The target was a cyclin-like domain-containing protein from Glomeromycetes.

Target sequence: MSCSVIRGDNVLGGDALMSFTAGSCDSVLKCSRRSIGNASLPNLLQFIRDVTTRSRVSKMTMVVGLIYVDRLKKNLPSSARGDFDTPYKIFLSAILVASKYLSDHSLQNRTIADITNGLYTNKDVNTMERSFLGLLKYDLWVGSDEFDSFLEEHRIELDIDVNWTGDEKA

Starting antibody Fv, numbered sequentially along each chain: VH: QVQLQQPGAELVMPGASVKLSCKASGYSFTGVSTHWVKQRPGEGLEWIGEISAGFGIINDNQKFKGKATLTVDKSSSTAYMQLSSLTSEDSAVYYCARNYNDDNEYIPLAYWGQGTSVTVSS VL: DIQMTQSPSSLSASLGGKVTITCKASQDVGDYVAWYQHKPGKGPRLLIHYANTLQPGIPSRFSGSGSGRDYSFSISNLEPVDIATYYCLQNYMLYTFGAGTKLELK

Co-folded model of the target and the binder:
Amino acid sequence: MSCSVIRGDNVLGGDALMSFTAGSCDSVLKCSRRSIGNASLPNLLQFIRDVTTRSRVSKMTMVVGLIYVDRLKKNLPSSARGDFDTPYKIFLSAILVASKYLSDHSLQNRTIADITNGLYTNKDVNTMERSFLGLLKYDLWVGSDEFDSFLEEHRIELDIDVNWTGDEKA
Amino acid sequence: QVQLQQPGAELVMPGASVKLSCKASGYSFTGVSTHWVKQRPGEGLEWIGEISAGFGIINDNQKFKGKATLTVDKSSSTAYMQLSSLTSEDSAVYYCARNYNDDNEYIPLAYWGQGTSVTVSS
Amino acid sequence: DIQMTQSPSSLSASLGGKVTITCKASQDVGDYVAWYQHKPGKGPRLLIHYANTLQPGIPSRFSGSGSGRDYSFSISNLEPVDIATYYCLQNYMLYTFGAGTKLELK
Repeated sequence: MSCSVIRGDNVLGGDALMSFTAGSCDSVLKCSRRSIGNASLPNLLQFIRDVTTRSRVSKMTMVVGLIYVDRLKKNLPSSARGDFDTPYKIFLSAILVASKYLSDHSLQNRTIADITNGLYTNKDVNTMERSFLGLLKYDLWVGSDEFDSFLEEHRIELDIDVNWTGDEKA
Repeated sequence: QVQLQQPGAELVMPGASVKLSCKASGYSFTGVSTHWVKQRPGEGLEWIGEISAGFGIINDNQKFKGKATLTVDKSSSTAYMQLSSLTSEDSAVYYCARNYNDDNEYIPLAYWGQGTSVTVSS
Repeated sequence: DIQMTQSPSSLSASLGGKVTITCKASQDVGDYVAWYQHKPGKGPRLLIHYANTLQPGIPSRFSGSGSGRDYSFSISNLEPVDIATYYCLQNYMLYTFGAGTKLELK
């Protein structure tokens, strides 16, 4: 039974943000369950924890990324289909685009390739980013009202304390 | 300049399958979705579906569920659509198209192939 | 499923004249409407996207307008090269073409 071996939220001490992120990326669309011999593909929660830890992206970047994941879901019909690794690509693309939008310099395309332990090349990551932007139709602007509303809507699930600073340069 | 190359014609038997190709050049293949559009003689354009090479995400018109299967080959910059269980209703011109997706701008179906004419002989 | 109801199905107009084609969406499509010209033996050609944005290289006698569910496309100063079938497309959710409008010159 899948739950009895390892529970990501129980084993790793449960960062609510990471668990919510995994659920959000996994819920965007139905993805292939094809059994593949890809031994380097960890479970999604562990992947998100590893990437987040290694990249040191800010909590604000993660939240903006989640807002973009939500927009992607709303831009896709219920009939949309993905591949077995589409949720991983959604996560990587969301944080990459969010980090660039916020000028969070903790990420670069080469850095993401390194932190995925070669699972995705720099070319793969650049391709993911372009695909993600196209699916969002380049609708990237996030205002403080939207950011605060997202945090309040998911306050219990996220359990984080972060303040919007994306408008400071204005 | 973006170019989408399609074979001009395919003659196929009823009940068979055919795999149509769309080869892209002059623009990045992998960052942009490829779309397929059907036009029967004397009729309008009908969107079949799209496939994103970068994510592998497939969106399709429910009308073509089970009829059309979309795939990509990144190494050859070629998108494919396989039509199965062919009938006379499948005799049509099939276009491939791509979005413009660059410079912070999204433009739907900006580039088109010349179409492949599929004839299902009875 | 978003439907695009395009009117009229055919038009006949004189050189130098003006025609207007309409498309009504079954729901608000947020200005995600494009217009295409299609001539026999060629792939369709994009004229306008995002309701009113003219593509580079397309003459200014082509125009688009509208919002919400109601969109219009106009050609002024009609020329012989404008003989074609014209389609609207919504790209708000999936992609839906209108049925098309065949333009003929008298």

Every structure and binding outcome described here was predicted by computation, not measured.

The first variant was heavy N104F + Y106D. Asn104 had only grazed target Tyr138, while Tyr106 lay against target Gly134, Lys137 and Tyr138. The modelled interaction became much weaker, and no reliable pose emerged. Replacing a broad ring with a small carboxylate probably removed useful packing, although Phe104 may have contributed.

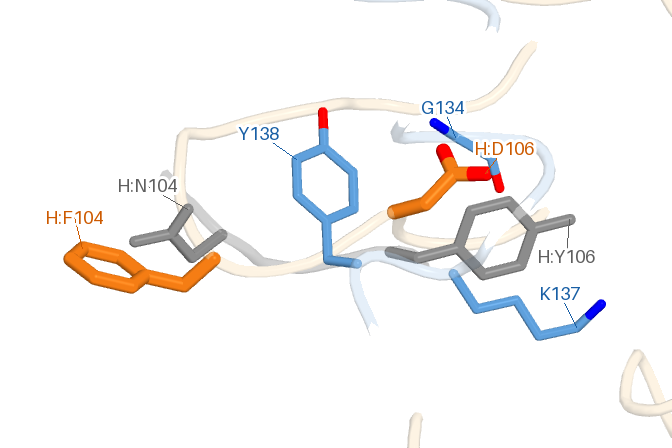
Heavy N104F + Y106D near target Gly134, Lys137 and Tyr138, with old side chains gray, new ones orange and target residues blue. Each close-up shows one of several predicted models, with close polar atoms joined by dashes; only those that persist from model to model count as bonds in the text.

Heavy S52R + G56Q + Y106Q replaced the same tyrosine, along with residues that skirted target Ser131 (Ser52) and Arg81 to Asp83 (Gly56). The calculation disfavored this variant. The antibody bound in a different modelled pose, with Gln106 hydrogen-bonded to target Arg130 and neither Arg52 nor Gln56 in stable contact. Crowding in CDR-H2 or loss of the ring could explain the shift.

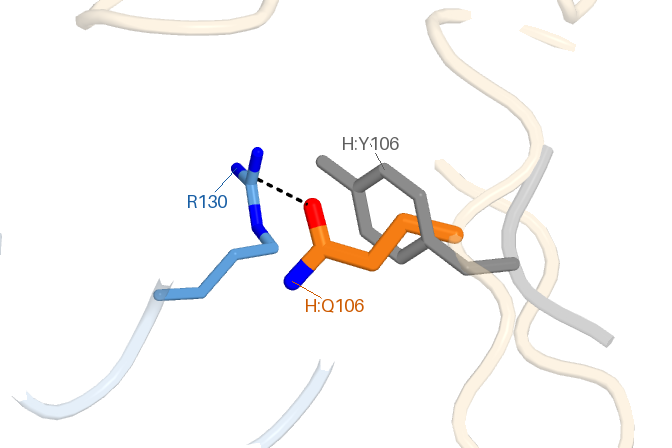
Heavy Y106Q and target Arg130, with the old binder overlaid on the variant's pose.

Heavy N101L + N104G altered CDR-H3. Asn101 had hydrogen-bonded to target Arg130 and Tyr138, and Asn104 sat at the fringe of Tyr138. Binding was predicted to improve, making this the running best. Leu101 kept the backbone hydrogen bond to Arg130 and packed against Arg130, Gly134 and Tyr138, while Gly104 stayed peripheral. Heavy Thr30 traded its bond to target Thr127 for one to Arg130, and the backbones of heavy Gly31 and Gly54 bonded to target Ser131. Nonpolar packing may suit this patch better than an amide, though neither substitution was tested alone.

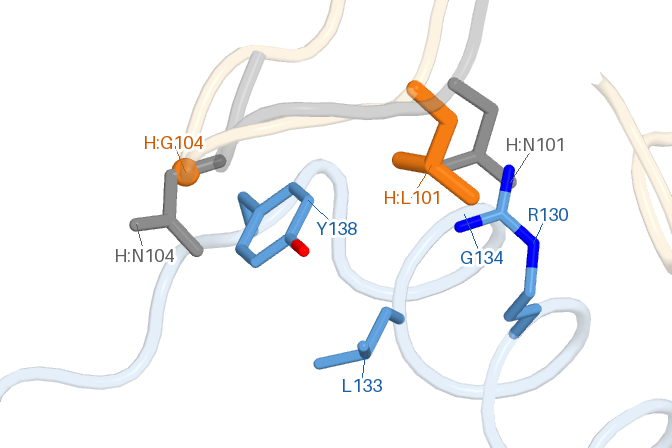
Heavy N101L + N104G beside target Arg130, Leu133, Gly134 and Tyr138.

In heavy G31R + I57E + I58F, the original Gly31 had bonded through its backbone to target Ser131, Ile57 had rested on target Leu29 and Thr86, and Ile58 had shared a main-chain hydrogen bond with target Arg81. The variant was strongly disfavored by the calculation and had no dependable pose. Plausibly, glutamate suited the partly nonpolar site poorly, or arginine needed more room than glycine had left.

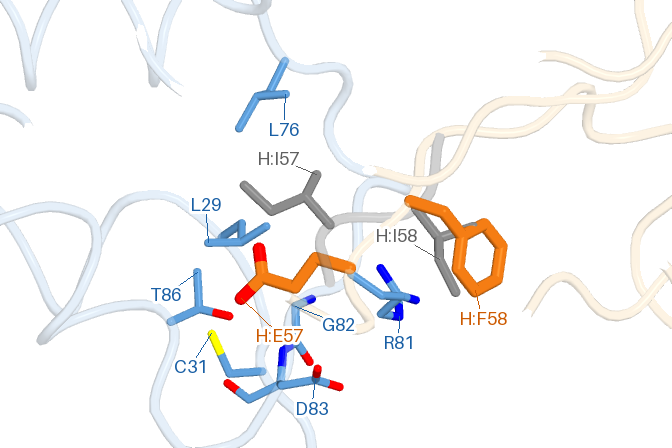
Heavy I57E + I58F overlaid on the earlier pose, near target Leu29, Arg81 and Thr86.

Heavy S28N + D103N + light N91Y changed residues that had only brushed target Arg130, Tyr138 and Lys137, respectively. The modelled interaction grew stronger, and the variant became the running best. Asn28 made a backbone hydrogen bond to Arg130, Asn103 remained marginal, and light Tyr91 packed against Lys137. An aromatic ring can cover the hydrocarbon stem of a lysine, which may account for part of the gain.

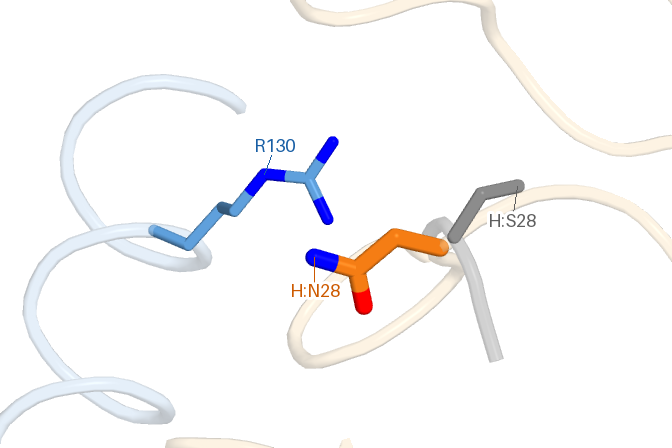
Heavy S28N beside target Arg130.

Next came heavy Y27Q + G104F + light Y92H. Tyr27 had hydrogen-bonded to target Arg130, while Gly104 and light Tyr92 lay at the margins of target Tyr138 and Lys137. These substitutions were predicted to impair binding. Phe104 packed on Tyr138 and His92 stayed peripheral, but Gln27 made no lasting contact and heavy Asn28 lost its bond to Arg130. The losses around Arg130 apparently outweighed the added packing.

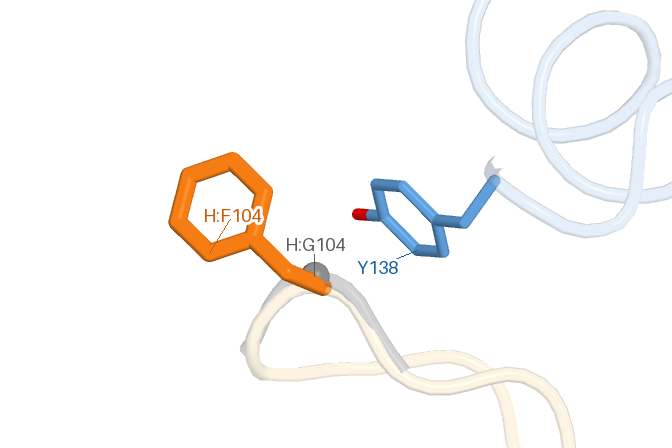
Heavy G104F beside target Tyr138.

Heavy L101N + Y106T + light Y32G restored the original asparagine and replaced two tyrosines. Leu101 had covered target Arg130, Gly134 and Tyr138, Tyr106 had met Gly134 and Lys137, and light Tyr32 had also leaned on Lys137. The modelled interaction weakened sharply, leaving no trustworthy pose. Since the starting design had docked with Asn101, stripping the rings from around Lys137 was the likelier cause.

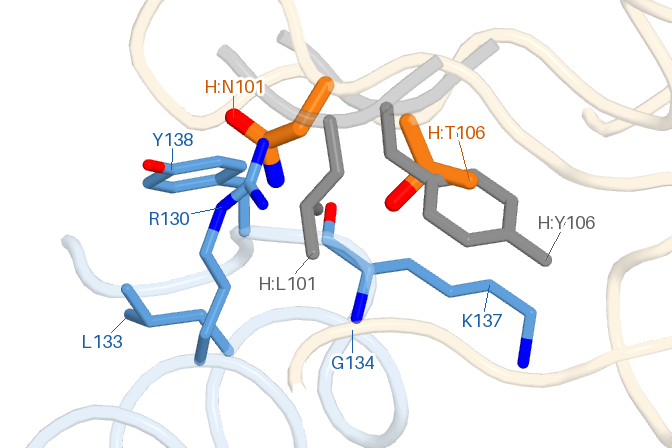
Heavy L101N + Y106T overlaid on the earlier pose, near target Arg130, Gly134, Lys137 and Tyr138.

Heavy I58F + light Y92V + Y95F involved Ile58, the main-chain partner of target Arg81, and two tyrosines in slight contact with target Lys137. The calculation disfavored the combination. Phe58 preserved the main-chain bond and both light-chain positions stayed peripheral, but heavy Asn28 lost its bond to target Arg130 and heavy Thr30 its packing on target Thr127. The local contacts did not explain these distant losses. The surviving pose did suggest that Phe58 alone had not undone the earlier variant containing it.

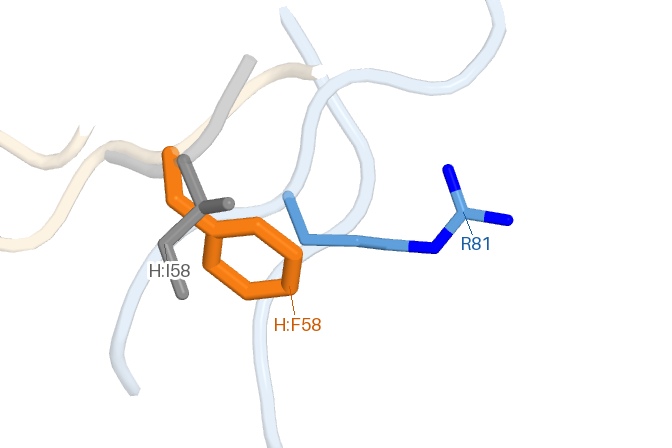
Heavy I58F beside target Arg81.

Before heavy G54I + Y106F + light L94T, Gly54 had offered backbone hydrogen bonds to target Lys89 and Ser131, Tyr106 had packed on target Gly134 and Lys137, and light Leu94 on target Pro77. The calculation favored this variant, which took over as the running best. Ile54 kept the Lys89 bond, gave up the one to Ser131 and packed against target Thr127 and Met128. Phe106 and Thr94 retained their predecessors' contacts. Heavy Asn28 and Thr30 lost their bonds to target Arg130, but Asn28 now bonded to Thr127 and heavy Gln62 reached target Ser79. The added nonpolar surface at position 54 was a plausible, though not isolated, source of the gain.

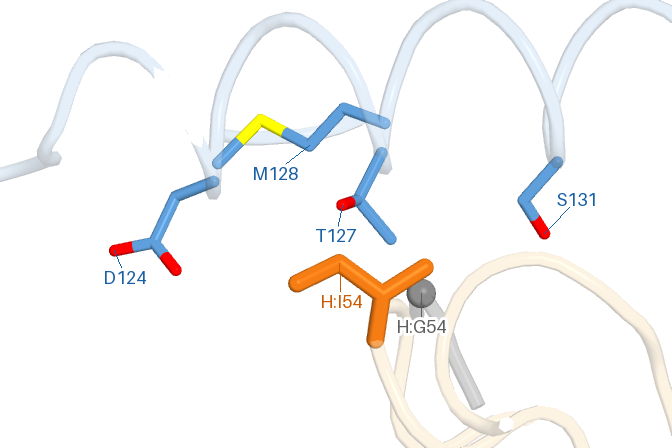
Heavy G54I near target Asp124, Thr127, Met128 and Ser131.

Heavy F55Y + L101T + F106W changed three packing residues. Phe55 had occupied a pocket lined by target Lys89, Ile90, Ser93, Met128, Ser131, Phe132 and Leu135, with its backbone bonded to Thr86. Leu101 and Phe106 had covered the surface around target Gly134. Predicted binding was impaired. Tyr55 gained hydrogen bonds to Ser93 and the Met128 backbone but left Ile90, and Trp106 bonded to the Gly134 backbone. Thr101 lost its hold on target Arg130 and only skimmed Gly134 and Tyr138, while heavy Ser52 and light Tyr92 lost bonds to target Ser131 and Lys137. The new polar contacts seemingly could not repay these losses.

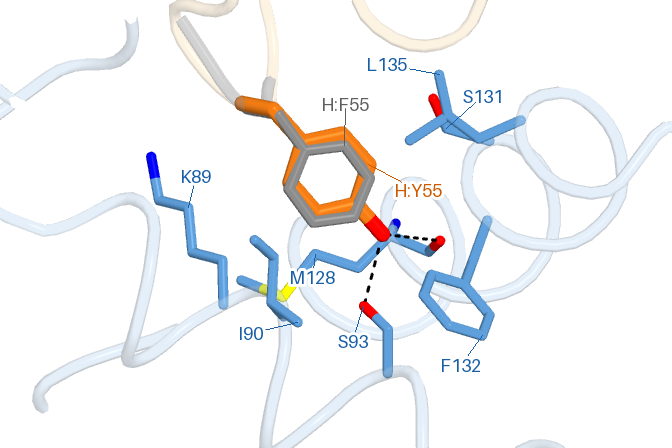
Heavy F55Y among target Lys89, Ile90, Ser93, Met128, Ser131, Phe132 and Leu135.

Heavy N28S + I58S + F106L replaced the residues that bonded to target Thr127, paired with the backbone of target Arg81, and packed on target Gly134 and Lys137. This was predicted to impair binding severely, and no convincing pose was found. Ser28 had been tolerated in the starting design, so suspicion fell on a loosened CDR-H2 or on the missing ring at position 106.

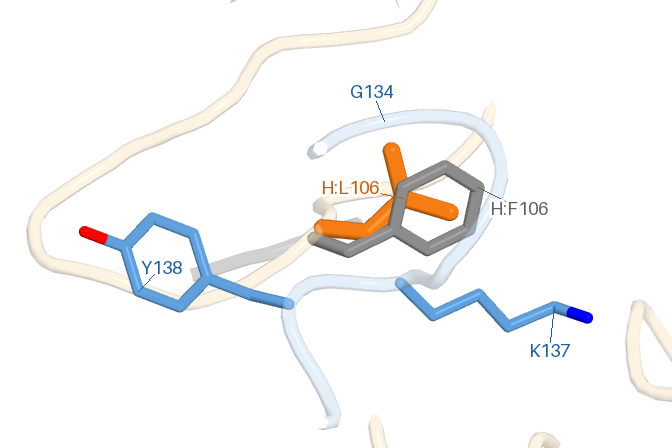
Heavy F106L near target Gly134, Lys137 and Tyr138.

Heavy N103G + E105L changed two residues at the outskirts of target Tyr138. The modelled interaction was essentially unchanged, and the running best was retained. Gly103 and Leu105 hardly met Tyr138 either, suggesting that these side chains contributed little to recognition.

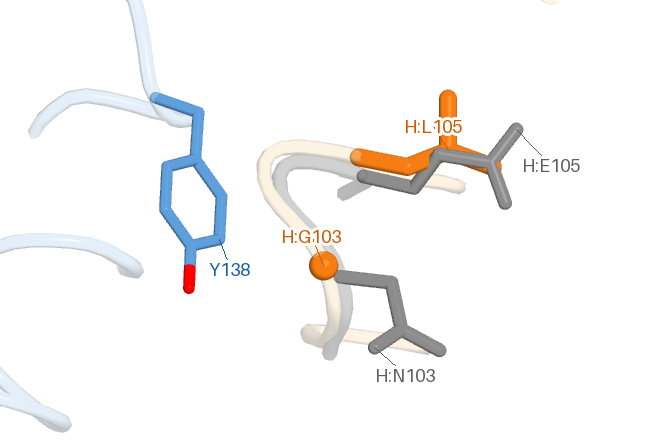
Heavy N103G + E105L near target Tyr138.

Heavy F55T + I57V + light Y91E shortened the pocket-filling Phe55, trimmed Ile57 where it met target Leu29 and Thr86, and replaced the light-chain ring on target Lys137. The calculation strongly disfavored the variant and could not place it with confidence. Threonine probably left much of the pocket empty, and any attraction between Glu91 and Lys137 did not rescue the pose.

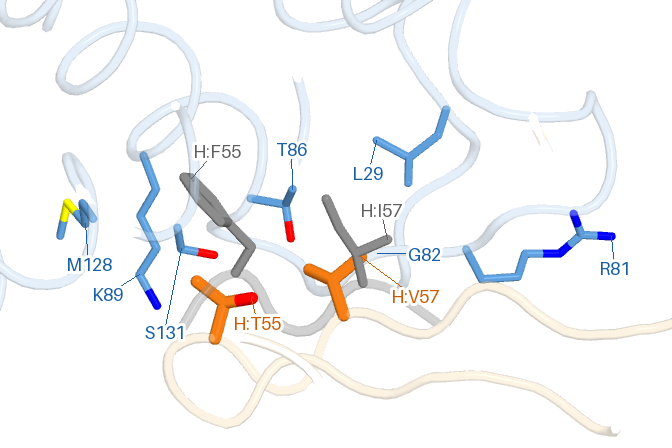
Heavy F55T + I57V overlaid on the earlier pose, near target Leu29, Thr86, Lys89, Met128 and Ser131.

In heavy I54Q + F55W + E105L, Ile54 had lain on target Thr127 and Met128, Phe55 had filled the adjacent pocket, and Glu105 had been peripheral to target Tyr138. The modelled interaction became far weaker. All three replacements kept their predecessors' contacts, yet heavy Asp102 lost its salt bridge to target Arg130 and heavy Gln62 its hydrogen bond to target Ser79. Because Leu105 had appeared in a neutral variant, an oversized Trp55 or a polar Gln54 was more suspect, though the contacts alone did not explain so large a drop.

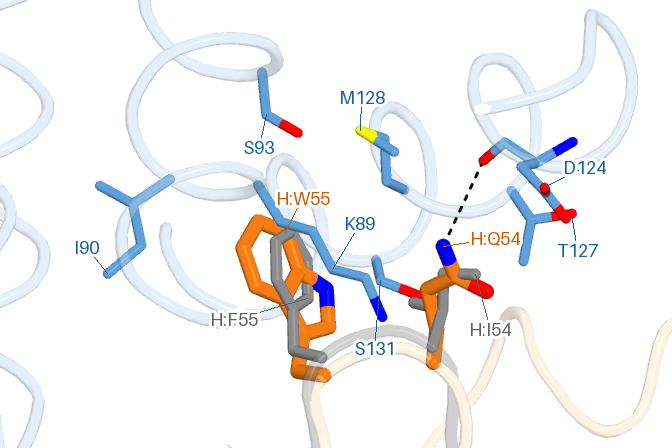
Heavy I54Q + F55W near target Lys89, Ile90, Ser93, Thr127, Met128 and Ser131.

The best design overall carried heavy S28N + G54I + N101L + D103N + N104G + Y106F and light N91Y + L94T. It had a confidently modelled interface and was predicted to bind far better than the starting antibody.

Final sequence: VH: QVQLQQPGAELVMPGASVKLSCKASGYNFTGVSTHWVKQRPGEGLEWIGEISAIFGIINDNQKFKGKATLTVDKSSSTAYMQLSSLTSEDSAVYYCARNYLDNGEFIPLAYWGQGTSVTVSS VL: DIQMTQSPSSLSASLGGKVTITCKASQDVGDYVAWYQHKPGKGPRLLIHYANTLQPGIPSRFSGSGSGRDYSFSISNLEPVDIATYYCLQYYMTYTFGAGTKLELK

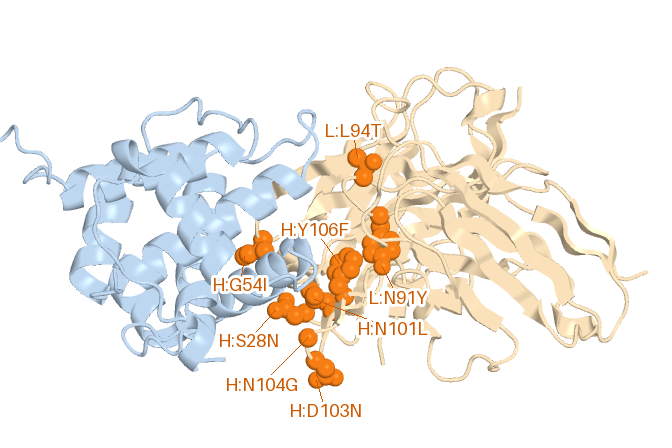
The final complex, with the target pale blue, the binder pale orange and side chains that differ from the start as orange spheres.

Although the substitutions were tested only in groups, the predictions favored a consistent pattern. Phenylalanine at heavy 55 suited the pocket between target Lys89 and Phe132, flanked by isoleucines at heavy 54, on target Thr127 and Met128, and heavy 57, on target Leu29 and Thr86. The surface from target Arg130 to Tyr138 favored leucine at heavy 101, with phenylalanine or tyrosine at heavy 106 and tyrosines at light 32 and 91 around Lys137. Polar support came from the salt bridge between heavy Asp102 and target Arg130, the main-chain bond between heavy Ile58 and target Arg81, and hydrogen bonds from heavy Asn28, Ser52 and Gln62. Heavy 103 and 105 appeared permissive. The calculations argued against resizing the ring at heavy 55, removing the rings around Lys137, putting charges at packing positions, and trading close nonpolar contact for extra hydrogen bonds.